# A Nanobody against a Winged Helix Domain

The target was a conserved virulence factor B-like winged helix domain-containing protein, represented by this sequence: MTLQQKILSHFATYDNFNPDDVVEVFGVSKTHAKSTLSRLKKKGKIEMESWGIWRVVEPQLHLTVVERKKEILEEQFELLARLNEQSDDPREIEDRIKLMIRLANQF

The starting binder was a nanobody with this sequence: QLQLVESGGGLVQAGGSMRLSCAASRNIIGYDMGWHRQAPGKQRELVAKIESGIPSYADSVKGRFTISRDNTKNTVYLQMNSLKVEDTAVYYCAALSRGDVWPYWGQGTQVTVSS

Backbone model:
């Protein structure tokens, strides 16, 4: 799941949340949380109840087909990178890099 | 990092006046500025804000409180007149840049209104 989907799914049942909750719950950088929350705000998926207090706008867990495809491809790119960090086999690493390049061309 | 430091709080009798100040550590152009308060046992609530140069107020303080800003001093003010016991709270200065999700907060200043 993308960080966007994780935020929406996790906080959908909460009355509200603050941006520090995202960092704490998912262990992501403040920069990554900030950019992700800003995108959700632009899409109307979250709204500000008061300064620094947010809520999920009526859980809309579906995304457009285009958005879902992009999120899946980004997840696969990140998975390949993590697998390469765990590998000592130069052939595996090269093969995954080739796949990552093909995925990046789809962004 | 933007830092905000409130001052001017204290004890005042009902019907009195008080002015809070909020000094910012750097230029506040490009920020919406606001004052929030939190009374004991209550949630923090917006009192007044300046968004895109336009002030607005909570209904409970309208006509009694005035927010203003001096960008040359990087300072925001809250003039509080006709104070009531129910205005007793910790008052926090806040700043939020357009498109941001993380406000900056000051540490707060206590305002106590005695009858």
């Amino acid at each position: 799941m993308t960080l966007q989907q994780k935020i929406l799914s996790h906080f959908a049942t909460y009355d509200n949340f603050n941006p520090d909750d995202v960092v704490e719950v998912f262990g992501v950088s403040k920069t990554h949380a900030k950019s992700t929350l800003s995108r959700l705000k632009k899409k109307g998926k979250i709204e500000m109840e008061s300064w620094g207090i947010w809520r999920v706008v009526e859980p809309q867990l579906h995304l457009t087909v285009v958005e879902r495809k992009k999120e899946i491809l980004e997840e696969q790119f990140e998975l390949l990178a993590r697998l390469n960090e765990q590998s000592d086999d130069p052939r595996e690493i090269e093969d995954r890099i080739k796949l990552m390049i093909r995925l990046a061309n789809q962004f | 990092q933007l830092q905000l430091v409130e001052s001017g709080g204290g004890l005042v009798q009902a019907g009195g006046s008080m002015r809070l100040s909020c000094a910012a550590s750097r230029n506040i152009i490009g920020y919406d500025m606001g004052w929030h308060r939190q009374a004991p046992g209550k949630q923090r609530e917006l009192v007044a804000k300046i968004e895109s140069g336009i002030p607005s107020y909570a209904d409970s303080v309208k006509g009694r409180f005035t927010i203003s800003r001096d960008n040359t001093k990087n300072t925001v003010y809250l003039q509080m007149n006709s104070l009531k016991v129910e205005d007793t709270a910790v008052y926090y200065c806040a700043a939020l840049s357009r498109g941001d999700v993380w406000p900056y907060w000051g540490q707060g200043t206590q305002v106590t209104v005695s009858s």

The site comprised helical target residues, including Pro19, Asp20, Lys30, Lys34, Leu37 and Ser38, the strand residues Met48 and Trp54, and a loop bearing Trp51 and Gly52. The binder surrounded target Trp51 with Asp32, His36, Lys49, Ala94, Leu96, Pro103 and Trp105, while its third complementarity-determining region (CDR3) also reached the helices. Numbering is sequential along each chain and follows no antibody scheme.

All structures and outcomes were computed, and no assay decided any comparison. Each design was ranked against its parent, the best design up to that point.

## The pocket around target Trp51

Glutamate in place of binder Leu96 was evaluated for its effect on binding, and the prediction was unfavorable. This CDR3 leucine had rested against target Met48 and Trp51. The variant could not be placed reliably, but burying a carboxylate between those nonpolar groups would plausibly be costly.

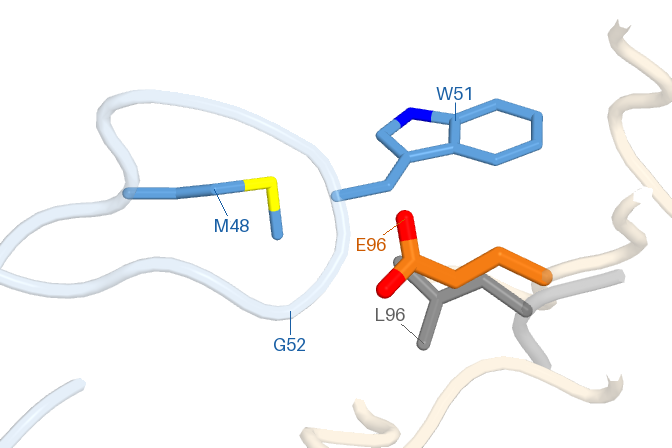
Glutamate (orange) in place of binder Leu96 (gray), with target Met48, Trp51 and Gly52 (blue). In every panel, a dashed line is a polar contact in that particular model; some don't hold up in repeat predictions, and the text doesn't count them.

The design with tyrosine in place of Lys49 in CDR2 and tryptophan in place of Ala94 in CDR3 was a worse predicted binder than the parent. Both original residues had touched target Trp51. Added rings may have crowded it, though neither mutation could be blamed individually.

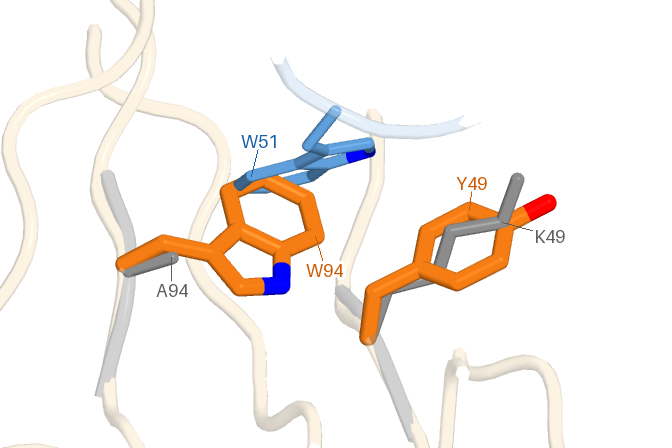
Tyrosine and tryptophan in place of binder Lys49 and Ala94, overlaid on the parent's pose beside target Trp51.

With aspartate in place of Ala94 and leucine in place of Ala95, the nanobody was expected to prove an inferior binder. Its Ala94 had lain against target Trp51, which Ala95 only grazed. Buried charge or extra bulk at the base of CDR3 could have been responsible.

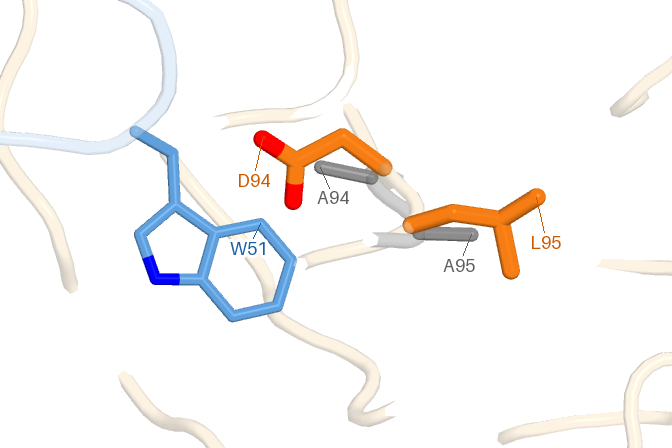
Aspartate and leucine in place of binder Ala94 and Ala95, overlaid on the parent's pose beside target Trp51.

The binder was given alanine in place of Pro103, and what followed was impairment of predicted binding. Proline had fitted against target Trp51 and Gly52. Removing its ring probably sacrificed both contact surface and a restraint on the CDR3 backbone.

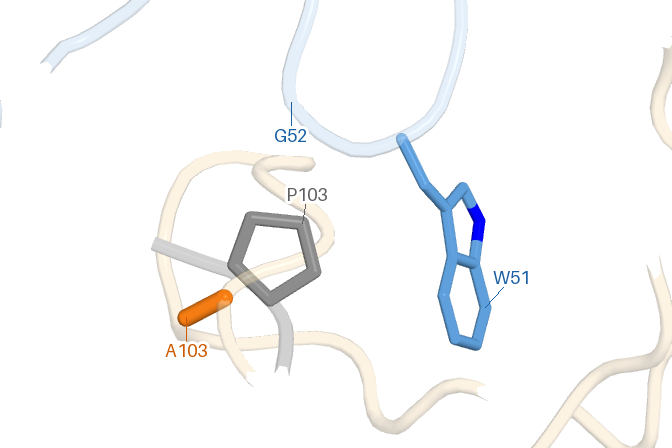
Alanine in place of binder Pro103, overlaid on the parent's pose beside target Trp51 and Gly52.

For tyrosine in place of binder Leu96, binding was expected to fall. No dependable arrangement emerged to replace the leucine's contacts with target Met48 and Trp51. Taken with the glutamate result, this suggested a space suited to a medium-sized aliphatic side chain.

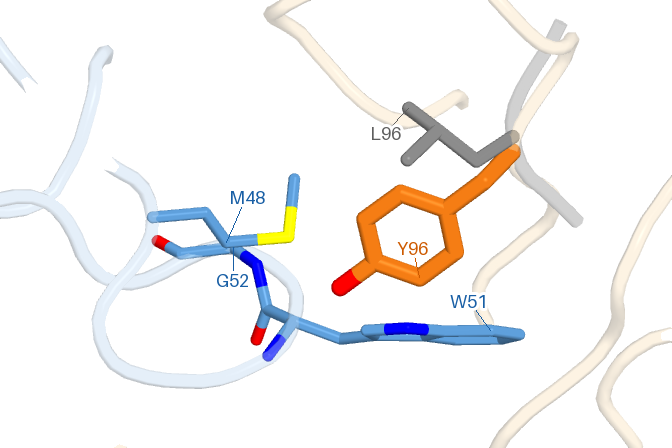
Tyrosine in place of binder Leu96, with target Met48, Trp51 and Gly52.

## CDR3 at the helices and CDR1 at the loop

Introducing arginine in place of Trp102 decreased the binder's predicted affinity. The tryptophan had spanned target Pro19, Asp20, Val23, Lys30, Ala33 and Lys34, donating a hydrogen bond to Asp20. Arginine's placement was uncertain, but the nearby lysines may have repelled it.

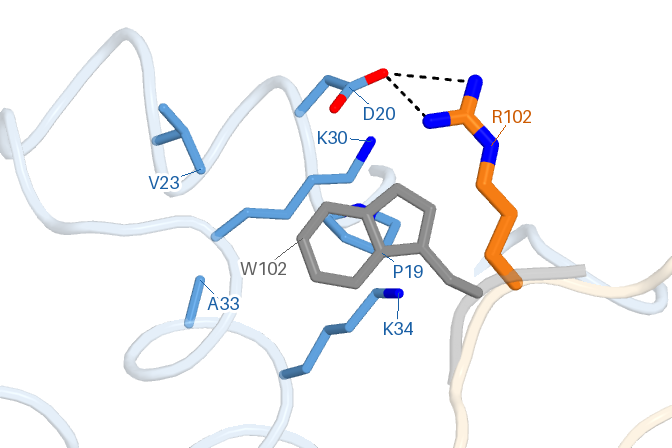
Arginine in place of binder Trp102, with target Pro19, Asp20, Lys30 and Lys34.

Glutamate in place of binder Met33 was evaluated, and the computed effect on binding was about neutral. This CDR1 methionine had only brushed target Trp51, perhaps leaving little to lose, although the variant's orientation was uncertain. The starting design remained the parent.

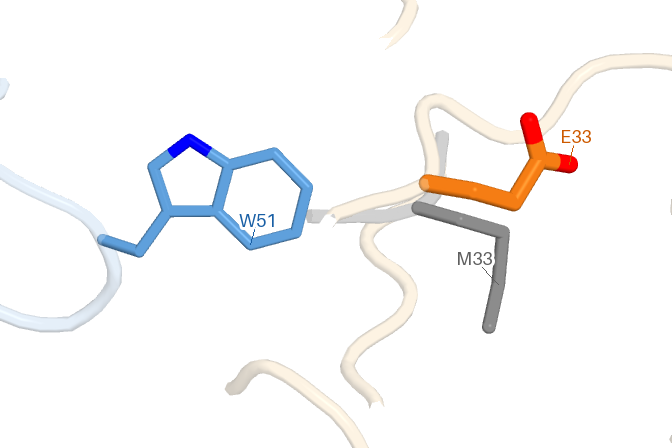
Glutamate in place of binder Met33, with target Trp51.

The design with glutamate in place of binder Trp102 was a far better predicted binder and became the parent. Glutamate kept contact with target Pro19 and formed a salt bridge with Lys30, giving up the tryptophan's other contacts. Given the arginine result, charge complementarity seemed to matter more here than bulk.

Neighboring contacts shifted too. Binder Arg98 gained a backbone hydrogen bond to target Lys41, and binder Val101 exchanged target Pro19 for Lys34 and Ser38. The backbone hydrogen bond from binder Gly99 to target Ser38 was lost, as was the salt bridge from binder Asp100 to target Lys34.

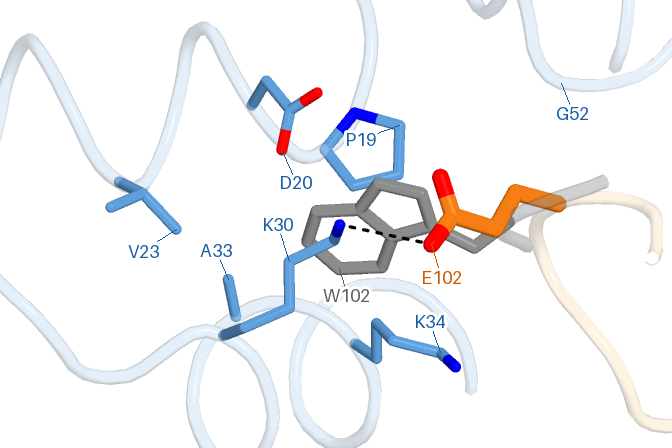
Glutamate in place of binder Trp102, with target Pro19, Asp20, Lys30 and Lys34.

With tryptophan in place of Met33 and serine in place of Val101, the nanobody was expected to prove a greatly inferior binder. Valine had nestled among target Lys34, Leu37, Ser38 and Trp54, with a backbone hydrogen bond to Trp54. Small, polar serine would probably fill that recess poorly, but the bulky tryptophan may also have contributed.

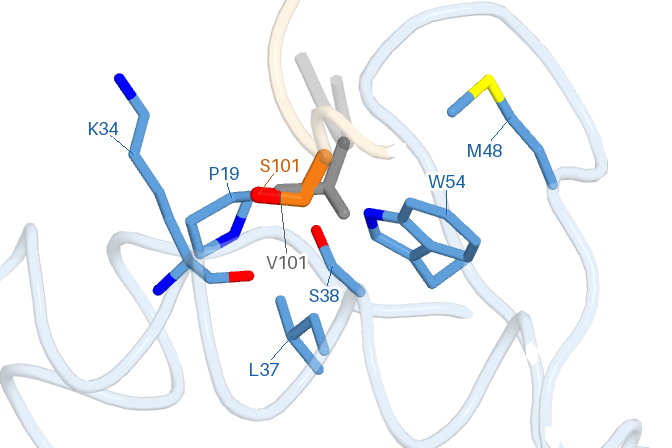
Serine in place of binder Val101, with target Lys34, Leu37, Ser38 and Trp54.

The binder received methionine in place of Asp32, and predicted binding was enhanced. Both side chains contacted target Trp51, but a flexible thioether probably suited the indole ring better than a carboxylate. Binder Gly99 and Asp100 regained their links to target Ser38 and Lys34, and binder Pro103 settled against target Gly52. This design became the parent.

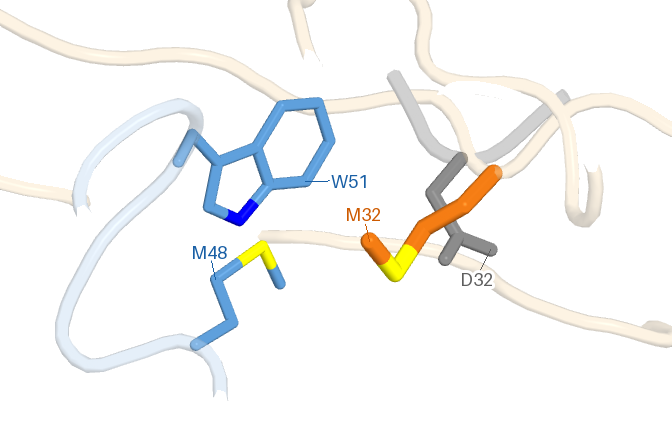
Methionine in place of binder Asp32, with target Met48 and Trp51.

## The recess beside target Trp54

For tyrosine in place of binder Val101, binding was expected to fall sharply. No reliable complex was obtained. The phenol ring was presumably too large for the space valine had occupied between the target's helix and Trp54.

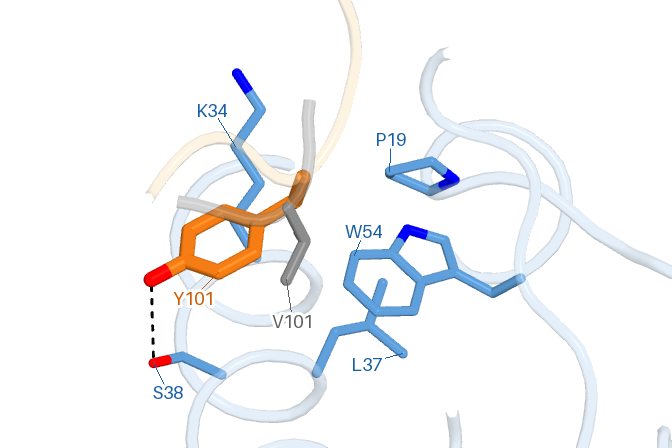
Tyrosine in place of binder Val101, with target Lys34, Leu37, Ser38 and Trp54.

Introducing leucine in place of Val101 decreased the binder's modelled affinity. Leucine retained the backbone hydrogen bond and the contacts with target Lys34, Leu37 and Trp54, but lost Ser38. The polar links of binder Gly99 and Asp100 broke, while binder Glu102 left target Pro19 and gained a salt bridge to Lys34. Even one extra carbon apparently disturbed the seating of CDR3.

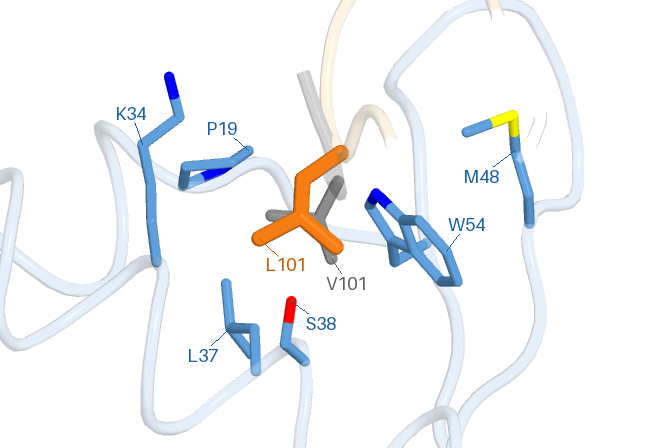
Leucine in place of binder Val101, with target Lys34, Leu37, Ser38 and Trp54.

## CDR3 beside target Ser38 and Lys41

Arginine in place of binder Leu96 and isoleucine in place of Gly99 were evaluated together, and the prediction for binding was strongly unfavorable. Leucine had covered target Met48 and Trp51, and the glycine backbone had bonded to target Ser38. Charge in the nonpolar patch, a branched residue straining the loop, or both could explain the result.

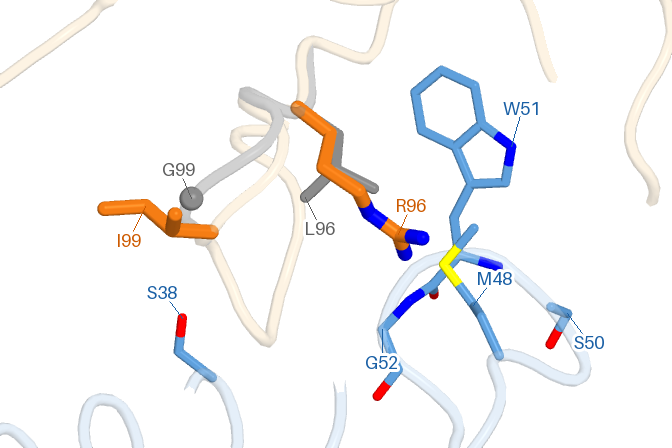
Arginine and isoleucine in place of binder Leu96 and Gly99, overlaid on the parent's pose beside target Ser38, Met48 and Trp51.

The design with proline in place of binder Arg98 and aspartate in place of Gly99 was a better predicted binder and became the parent. The respective backbone hydrogen bonds to target Lys41 and Ser38 persisted, so the contacts did not explain the gain. A stiffer loop or more negative charge near the target's lysines may have helped, but neither mutation was tested alone.

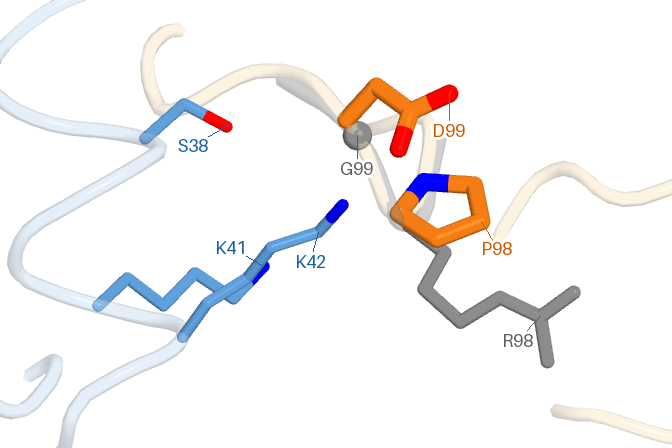
Proline and aspartate in place of binder Arg98 and Gly99, with target Ser38, Lys41 and Lys42.

## The CDR1 side of the pocket

With aspartate restored in place of Met32, the nanobody was expected to prove an inferior binder. Aspartate still touched target Trp51, but binder Leu46 no longer did, and binder Asp99 and Asp100 lost their links to target Ser38 and Lys34. This mirrored the forward mutation, suggesting that position 32 influenced how CDR3 met the helix.

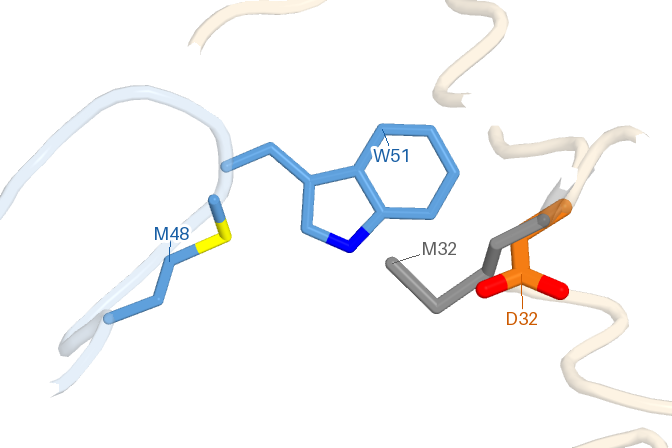
Aspartate in place of binder Met32, with target Met48 and Trp51.

The binder was given glutamine in place of Gly34, and predicted binding was severely impaired. Glycine had made only glancing contact with target Trp51, and the variant could not be positioned with confidence. The absence of a side chain may have been what left room for the indole.

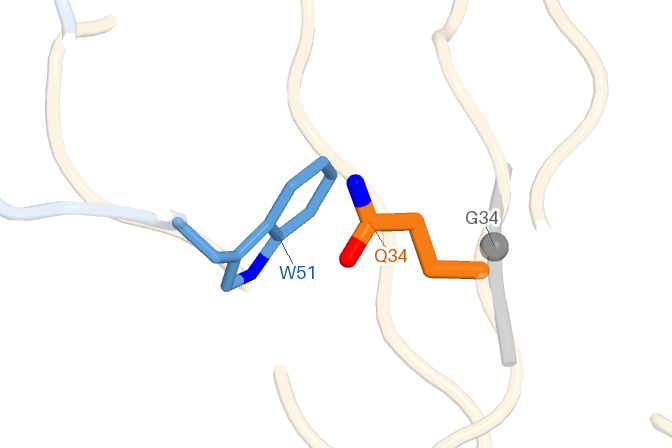
Glutamine in place of binder Gly34, with target Trp51.

## The interface as a whole

The highest-ranked design carried Met32, Pro98, Asp99 and Glu102. Its predicted binding was far better than that of the starting nanobody, and its interface was modelled with moderate confidence.

Its sequence was: QLQLVESGGGLVQAGGSMRLSCAASRNIIGYMMGWHRQAPGKQRELVAKIESGIPSYADSVKGRFTISRDNTKNTVYLQMNSLKVEDTAVYYCAALSPDDVEPYWGQGTQVTVSS

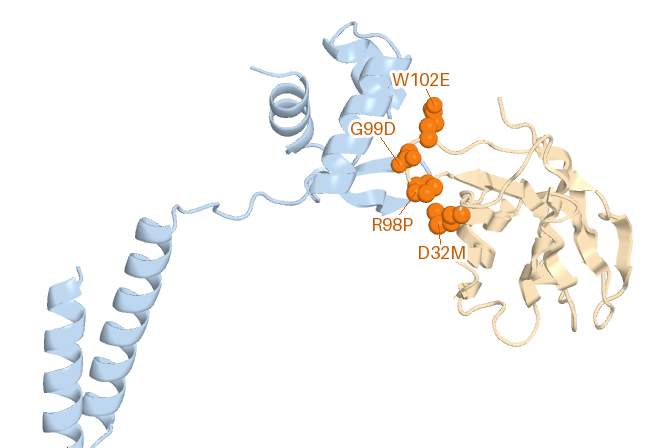
The final complex, with the target pale blue, the binder pale orange and the side chains that differ from the start as orange spheres.

The predictions favored a close, largely nonpolar enclosure for target Trp51. On the binder, this meant methionine at 32, leucine at 96, proline at 103, glycine at 34 and probably a small residue at 94, alongside His36, Leu46, Lys49 and Trp105. Along the helices, they favored compact valine at binder position 101, the Pro98 and Asp99 pair with its backbone hydrogen bonds, and acidic residues at 100 and 102 facing target Lys34 and Lys30. Binder Glu102 was preferred despite the like charge of target Asp20 nearby.

The predictions generally disfavored new charge or bulky side chains in the pocket around target Trp51, along with residues larger than valine at binder position 101 and positive charge at 102.